# Nanobody variants against an ImmA/IrrE family metallo-endopeptidase

Target, an ImmA/IrrE family metallo-endopeptidase from Bacillales: MWIENKVEELFKKHKTNDPLEIAGNLNIQINQFDLGNTYGFFQHCYRKKIINVNINLDESWKKFVIAHELGHAILHPNTNTPFLKRNTLQSIEKIEREANYFACYLLLFNTEPESFVEKKYYLAFHGIPSEMEIFIGGNEYI

Starting nanobody, numbered sequentially: EVQLVESGGGVVQPGGSLRLSCVASRITGSIPLMAWYRQTPGNQRDWLATISYAGTTNYADSVKGRFTVSRDNAKNTVYLQMNSLRPEDTALYYCRDLFRDYWGQGTLVTVSS

Folding the sequences together gives this model.
């Protein structure tokens, strides 16, 4: 519910759904380095917000991870947030569900349209991991 | 849950025009990505056009130049303007919320002389 309004507000203000561009406009620093088995995490220290993304991910995954961590920066700015890992991609904990929903909604918001009938194909085309299908189809997880 | 209702279908002569509407209700905010499809008996649903929140569009080659998709976010409504209609455009027309993967019930368009 409220997450959709936040995404719409971000798009109206920044004229983009690209999480990297939005982060830049919000002065959120993006760091890339080897994080081993961690996909990414968000840090908020004093007045500085930082999104850390694993440099070893392909570009589609980097975009999703940046969108997920941007979700924490927007929705959970003052909360310690977990590291995003392969085995926690489908976490049912509230703040992770909200960050995943935010990422999916943002990445599909005002994207280049495509000619797919099946959900798995248009999600993949827009850079949404198949693991996120459980968060798409409504807001009952948030 | 989201509810999509198509309208505007009917019978029209070849060369004619129709405007379909898809009204979304029971939603918070605007639908991020909407698409139009059509289906003839015994076939799969064919994609026709997609429109983003800000109005960026893409069309199937079979309808490009004849069909125009637009949206009014204040009314949660997406439109399909169909011009230069042909008998092969006869189909059940559906709108779809691509984020929620929810389909309307469809509206019938018949193009015949």
């Amino acid at each position: 519910m409220w997450i959709e309004n936040k995404v719409e507000e971000l798009f109206k203000k920044h004229k983009t759904n690209d999480p990297l561009e939005i982060a830049g406009n919000l002065n959120i620093q993006i760091n890339q380095f080897d994080l081993g088995n961690t996909y990414g995490f968000f840090q908020h220290c004093y007045r500085k917000k930082i999104i850390n993304v694993n440099i070893n991910l392909d570009e589609s995954w980097k975009k999703f991870v940046i969108a997920h961590e941007l979700g924490h920066a927007i929705l959970h700015p003052n909360t310690n947030t977990p590291f995003l890992k392969r085995n926690t991609l489908q976490s049912i904990e509230k703040i992770e569900r909200e960050a995943n929903y935010f990422a999916c909604y943002l990445l599909l918001f005002n994207t280049e349209p495509e000619s797919f009938v099946e959900k798995k194909y248009y999600l993949a085309f827009h850079g949404i991991p198949s693991e996120m299908e459980i968060f798409i189809g409504g807001n009952e997880y948030i | 849950e989201v509810q999509l209702v198509e309208s505007g279908g009917g019978v029209v002569q070849p060369g004619g025009s129709l405007r379909l509407s898809c009204v979304a209700s029971r939603i918070t905010g605007s639908i991020p990505l909407m698409a139009w499809y059509r289906q003839t008996p015994g076939n799969q649903r064919d994609w026709l056009a997609t429109i983003s929140y800000a109005g960026t569009t893409n069309y199937a080659d079979s309808v490009k130049g004849r069909f125009t998709v637009s949206r009014d976010n204040a009314k949660n409504t997406v439109y399909l303007q169909m011009n230069s209609l042909r008998p092969e455009d006869t189909a059940l027309y559906y709108c779809r919320d691509l984020f929620r993967d929810y389909w309307g019930q469809g509206t019938l368009v018949t193009v015949s002389s």

All structures and outcomes here come from a prediction model, and no binding has been measured.

## T to I at position 28

Here T to I at position 28 is examined, and predicted binding is essentially unaffected. In CDR1, T28 rests against target M1. The variant cannot be placed reliably on the target, so the isoleucine's contacts are unknown. The starting design remains the parent.

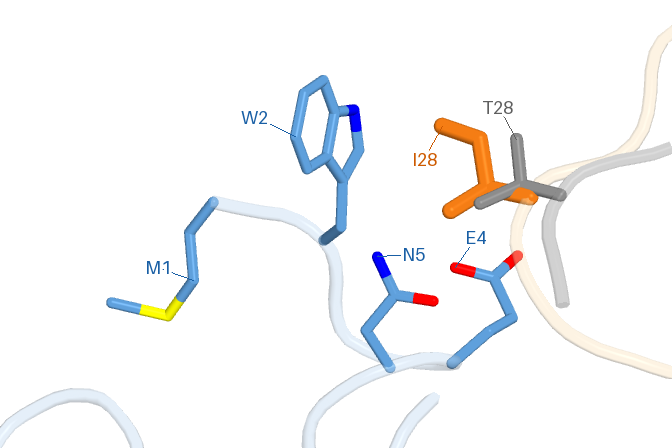
T to I at position 28 near target M1, W2, E4 and N5, with the old side chain gray, the new one orange and target residues blue. Here and below, any dashes link polar atoms that lie close in one sampled model; the text goes by what most predictions agree on, which may be fewer bonds.

## S to N at position 52

The modelled interface after S to N at position 52 is plausibly far more stable. Both side chains hydrogen-bond from CDR2 to target N110, but asparagine also bonds to the target's T111 backbone and lies against P113. Its longer amide probably ties down more of this target loop. This variant becomes the parent.

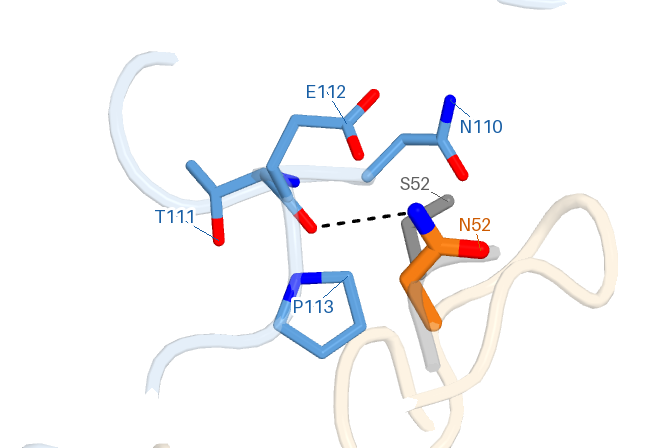
S to N at position 52, beside target N110 through P113.

## G to L at position 29

When G to L at position 29 is introduced, the predicted complex is about as tight as before. Glycine in CDR1 only grazes target N5 and E8, whereas leucine packs against target M1, E4 and N5. Binder S30 loses its hydrogen bonds to target E8, which may cancel the gain. The parent is kept.

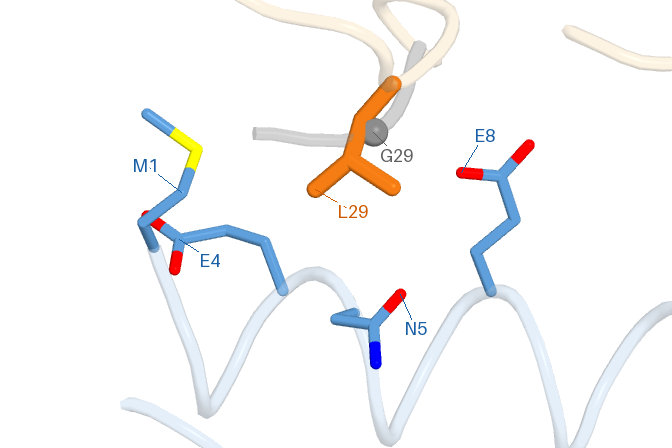
G to L at position 29, with target M1, E4, N5 and E8.

## A to K at position 54 and F to R at position 99

In the variant with A to K at position 54 and F to R at position 99, predicted recognition is far poorer than in the parent. No reliable binding arrangement emerges. In the parent, the A54 backbone bonds to target N110, while F99 in CDR3 nestles among target Y101, C104, Y105, L108 and I136. A charge probably suits that hydrophobic pocket badly, though neither mutation is tested alone.

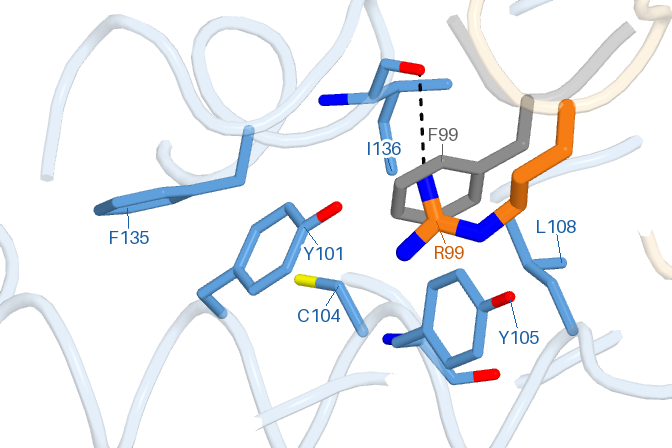
F to R at position 99, among target Y101, C104, Y105, L108 and I136.

## N to S at position 52 and A to D at position 54

For the variant with N to S at position 52 and A to D at position 54, computed affinity declines sharply. The binder's placement becomes uncertain. Serine undoes the earlier gain at target N110, T111 and P113, and any added cost of the aspartate is unclear.

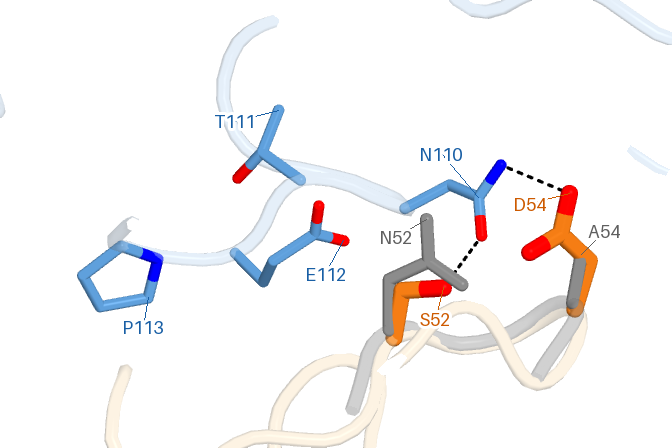
N to S at position 52 and A to D at position 54, beside target N110 through P113.

## T to E at position 57

Here T to E at position 57 is examined, and modelled binding is little changed. Either CDR2 side chain only brushes target P113, which may be why the charge is tolerated. The mutation is not carried forward.

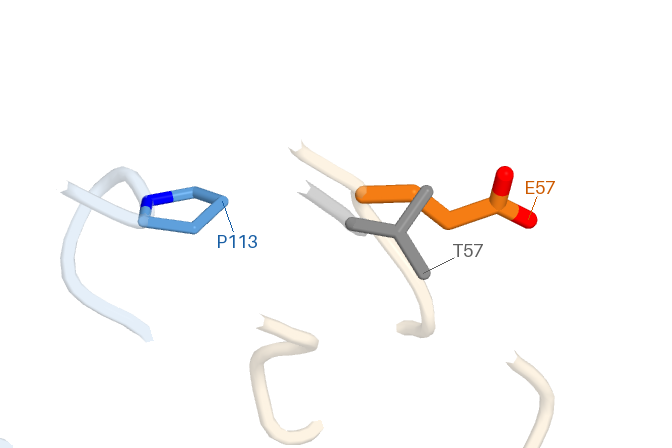
T to E at position 57, near target P113.

## G to S at position 29

The predicted interface after G to S at position 29 is plausibly more stable. Serine packs against target E4 and N5, and its backbone bonds to N5. Unlike leucine, it leaves the bonds between binder S30 and target E8 intact, which may explain the difference. Binder D101 also gains a bond to the backbone of target G138. This variant becomes the parent.

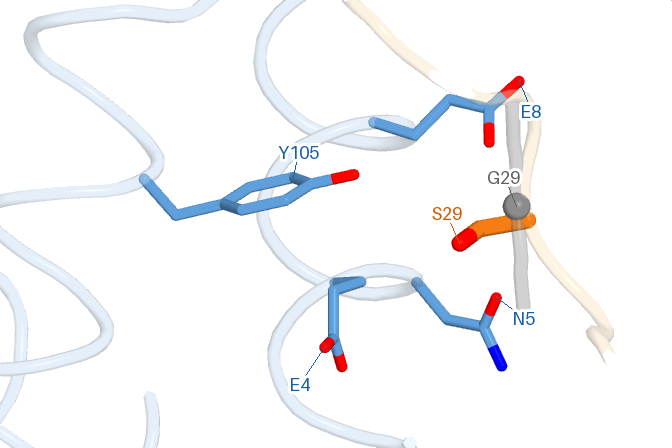
G to S at position 29, with target E4, N5, E8 and Y105.

## T to V at position 28 and S to R at position 30

When T to V at position 28 and S to R at position 30 are introduced, the modelled complex is much weaker. Valine loses the threonine's hydrogen bond to target N5. Arginine forms a salt bridge with target E8 in place of serine's hydrogen bonds, but brings its charge close to target K12. Binder S29 also loses its hold on target E4 and N5. Both repulsion and the disrupted polar network may contribute.

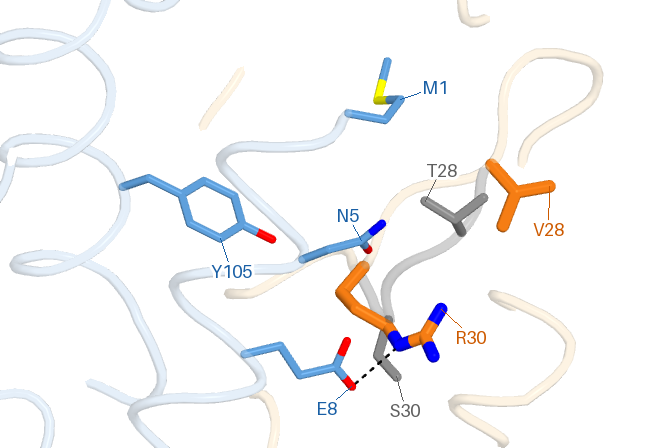
T to V at position 28 and S to R at position 30, with target M1, N5, E8 and Y105.

## T to L at position 28 and N to L at position 58

In the variant with T to L at position 28 and N to L at position 58, predicted recognition is poorer than in the parent. L58 keeps the contact with target P113 and adds E114, but L28 finds no lasting partner. Binder positions 28 and 29 lose their hydrogen bonds to target N5, and binder F99 loses its backbone bond to target G137. The added packing apparently does not compensate.

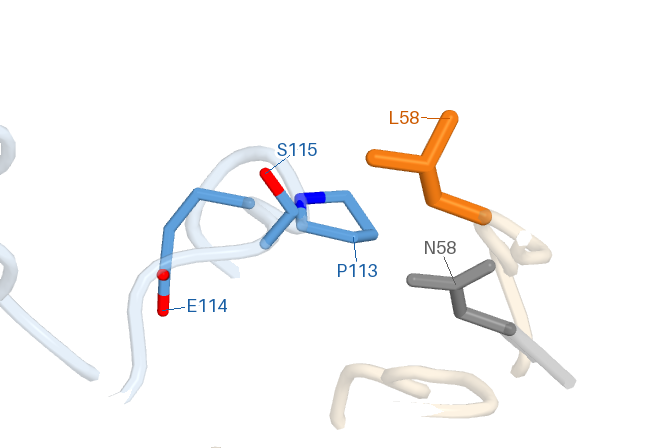
N to L at position 58, with target P113, E114 and S115.

## A to L at position 54 and N to S at position 58

For the variant with A to L at position 54 and N to S at position 58, expected affinity holds roughly steady. L54 keeps the backbone bond to target N110 and adds packing against F11 and N110, while S58 still meets target P113. Both CDR2 positions seem to allow some variety. The parent is kept.

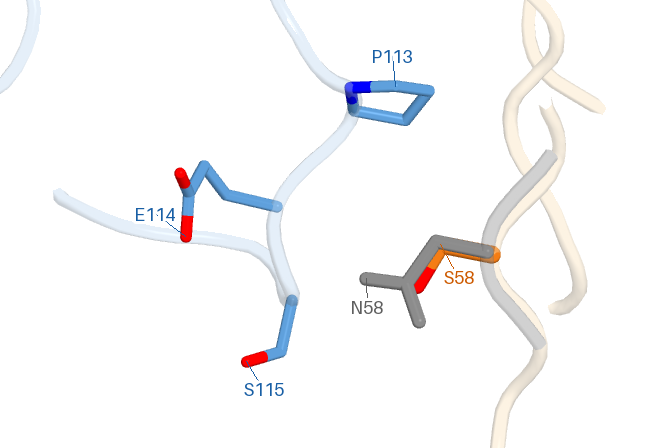
N to S at position 58, with target P113, E114 and S115.

## R to G at position 100 and D to S at position 101

Here R to G at position 100 and D to S at position 101 are examined, and predicted binding is greatly diminished. CDR3 loses the salt bridge from R100 to target E4 and the hydrogen bond from D101 to the target's G138 backbone. Glycine may also loosen the loop, but each mutation's share is unknown.

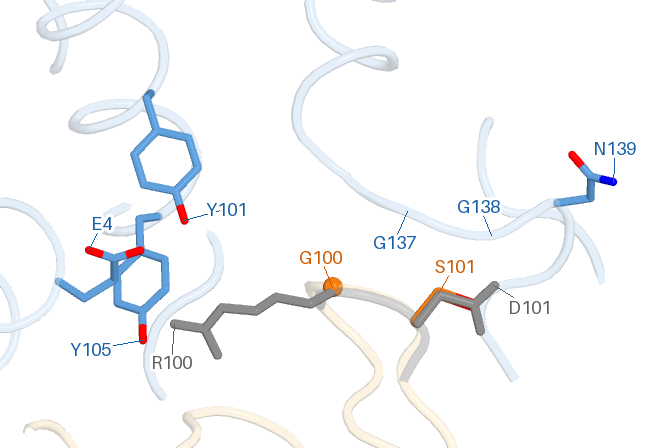
R to G at position 100 and D to S at position 101, near target E4, G137 and G138.

## N to H at position 52

The modelled interface after N to H at position 52 is plausibly far less stable. The variant has no dependable placement. Asparagine hydrogen-bonds to target N110 and T111, and a bulkier ring probably cannot match that geometry.

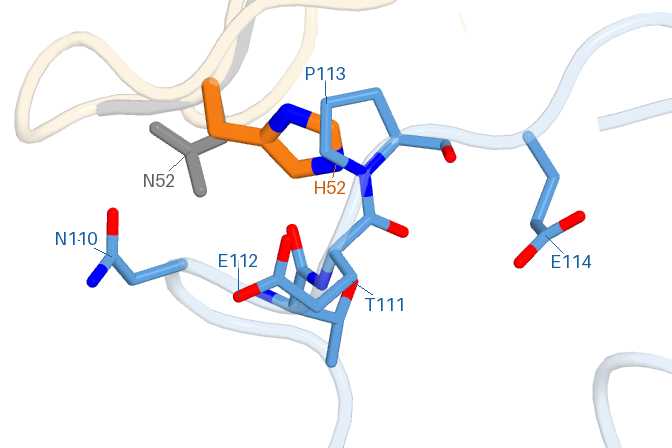
N to H at position 52, overlaid on the parent's pose beside target N110 through E114.

## T to K at position 56 and L to K at position 98

When T to K at position 56 and L to K at position 98 are introduced, the predicted complex is tighter. K56 in CDR2 keeps the packing against target P113 and adds a salt bridge to E112. In CDR3, leucine's contact with target I142 gives way to a lysine salt bridge with target E114 and hydrogen bonds to the target's F116 backbone and Y122. Both lysines appear to complement the same acidic loop. This variant becomes the parent.

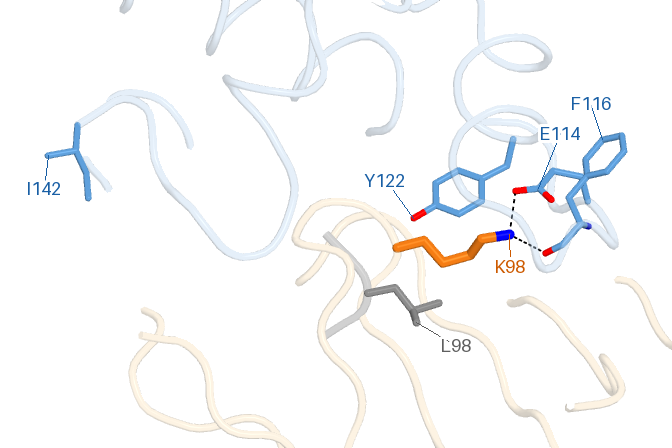
L to K at position 98, with target E114, F116, Y122 and I142.

## L to N at position 33

In the variant with L to N at position 33, computed recognition about equals that of the parent. This CDR1 residue trades packing against target T111 and H126 for hydrogen bonds to T111 and the target's L108 backbone. Binder S29 and S30 lose their bonds to target Y105, so the changes may balance. The parent is kept.

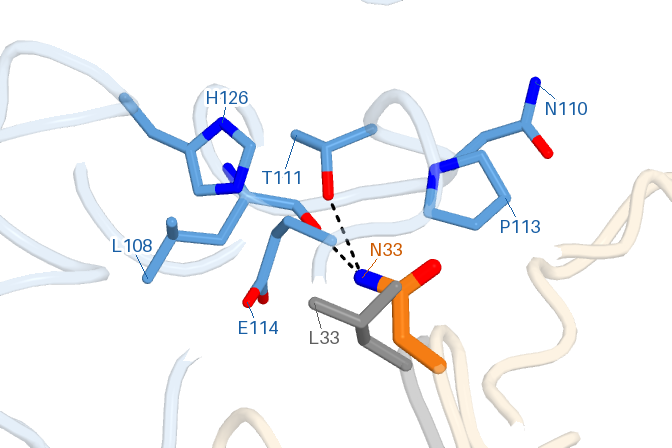
L to N at position 33, near target L108, T111 and H126.

## K to L at position 98

For the variant with K to L at position 98, predicted affinity declines. Leucine gives up the links to target E114, F116 and Y122 and only skims G137 and I142. Binder Y37 also loses its bond to target F116. Because binder K56 is still present, this reversal indicates that K98 makes its own contribution, and the lysine stays.

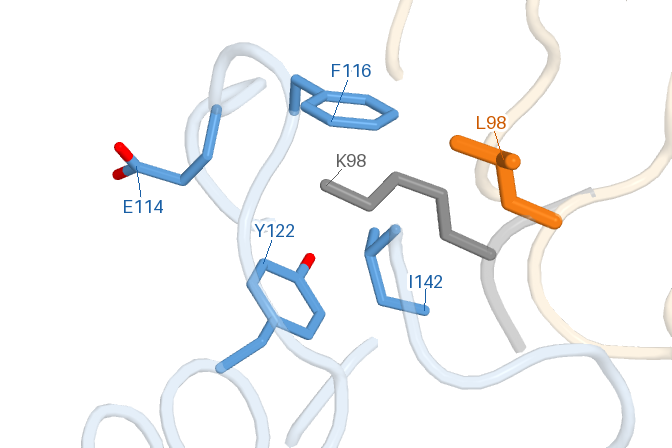
K to L at position 98, with target E114, F116, Y122 and I142.

## Y to L at position 53 and D to S at position 101

Here Y to L at position 53 and D to S at position 101 are examined, and modelled binding is greatly diminished. Y53 in CDR2 spans target E8, F11, F109 and N110, hydrogen-bonding to E8 and N110. In the variant the binder shifts: leucine lies against target Y105, L108 and F109, and position 101 leaves target K119. Losing the tyrosine's ring and hydroxyl may remove an anchor, although that mutation is not isolated.

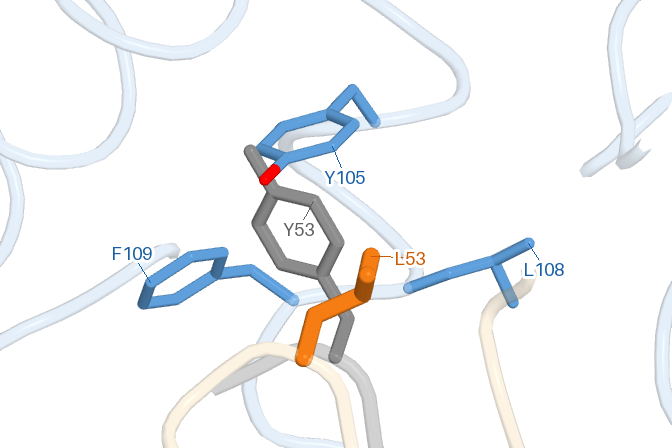
Y to L at position 53, with the parent overlaid on the new pose near target Y105, L108 and F109.

## N to S at position 52 and D to G at position 101

The predicted interface after N to S at position 52 and D to G at position 101 is plausibly less stable. Serine still bonds to target N110 but no longer to the T111 backbone, and glycine loses the packing against target K119. This fits the earlier preference for asparagine, while leaving the glycine's effect unresolved.

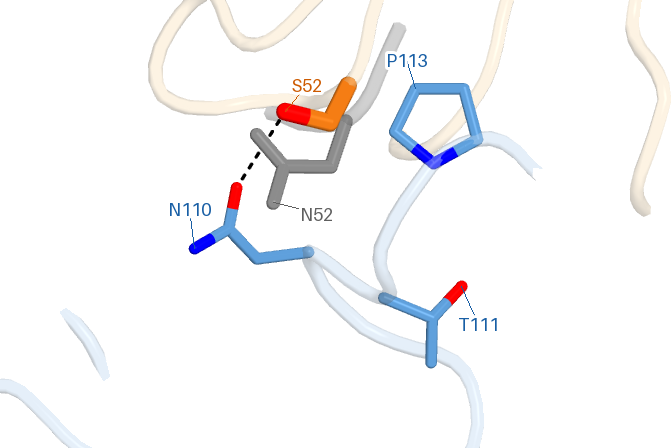
N to S at position 52, with target N110, T111 and P113.

## The resulting design

The best design carries G to S at position 29, S to N at position 52, T to K at position 56 and L to K at position 98. It is predicted to bind far better than the start, with a confidently modelled interface.

Final sequence: EVQLVESGGGVVQPGGSLRLSCVASRITSSIPLMAWYRQTPGNQRDWLATINYAGKTNYADSVKGRFTVSRDNAKNTVYLQMNSLRPEDTALYYCRDKFRDYWGQGTLVTVSS

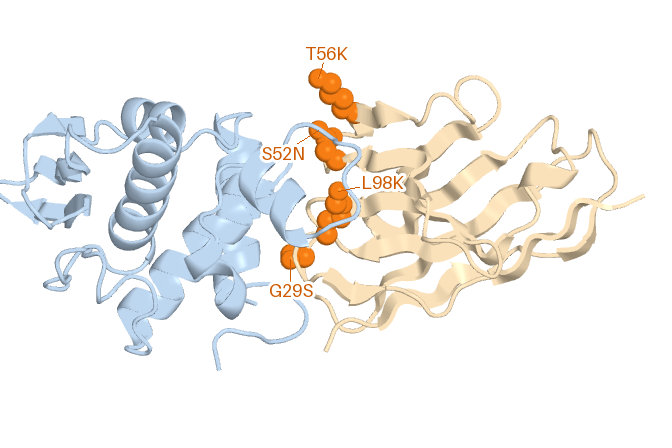
The final complex, with the target pale blue, the binder pale orange and side chains that differ from the start as orange spheres.

## What the predictions favor

Along the target loop from N110 to V117, the predictions favor hydrogen bonding and positive charge. The clearest preferences are asparagine at binder position 52, over serine or histidine, and lysine at 98, facing target E114. Lysine at 56 pairs with target E112, though its separate value is untested.

Against the target helix bearing E4, N5 and E8, they favor small polar residues in CDR1, especially serine at 29, with T28 and S30 retained. They also favor keeping the binder's aromatic Y53 and F99 against hydrophobic surfaces, R100 opposite target E4, and D101 next to it. Support for these retained residues comes from contacts and paired mutations.

Binder positions 33 and 57 tolerate the changes tried, as do 54 and 58 with leucine and serine together. The predictions argue against a ring at 52 and, less directly, against charge in the pocket around 99, a long basic residue at 30, and extra hydrophobic packing bought at the cost of existing hydrogen bonds.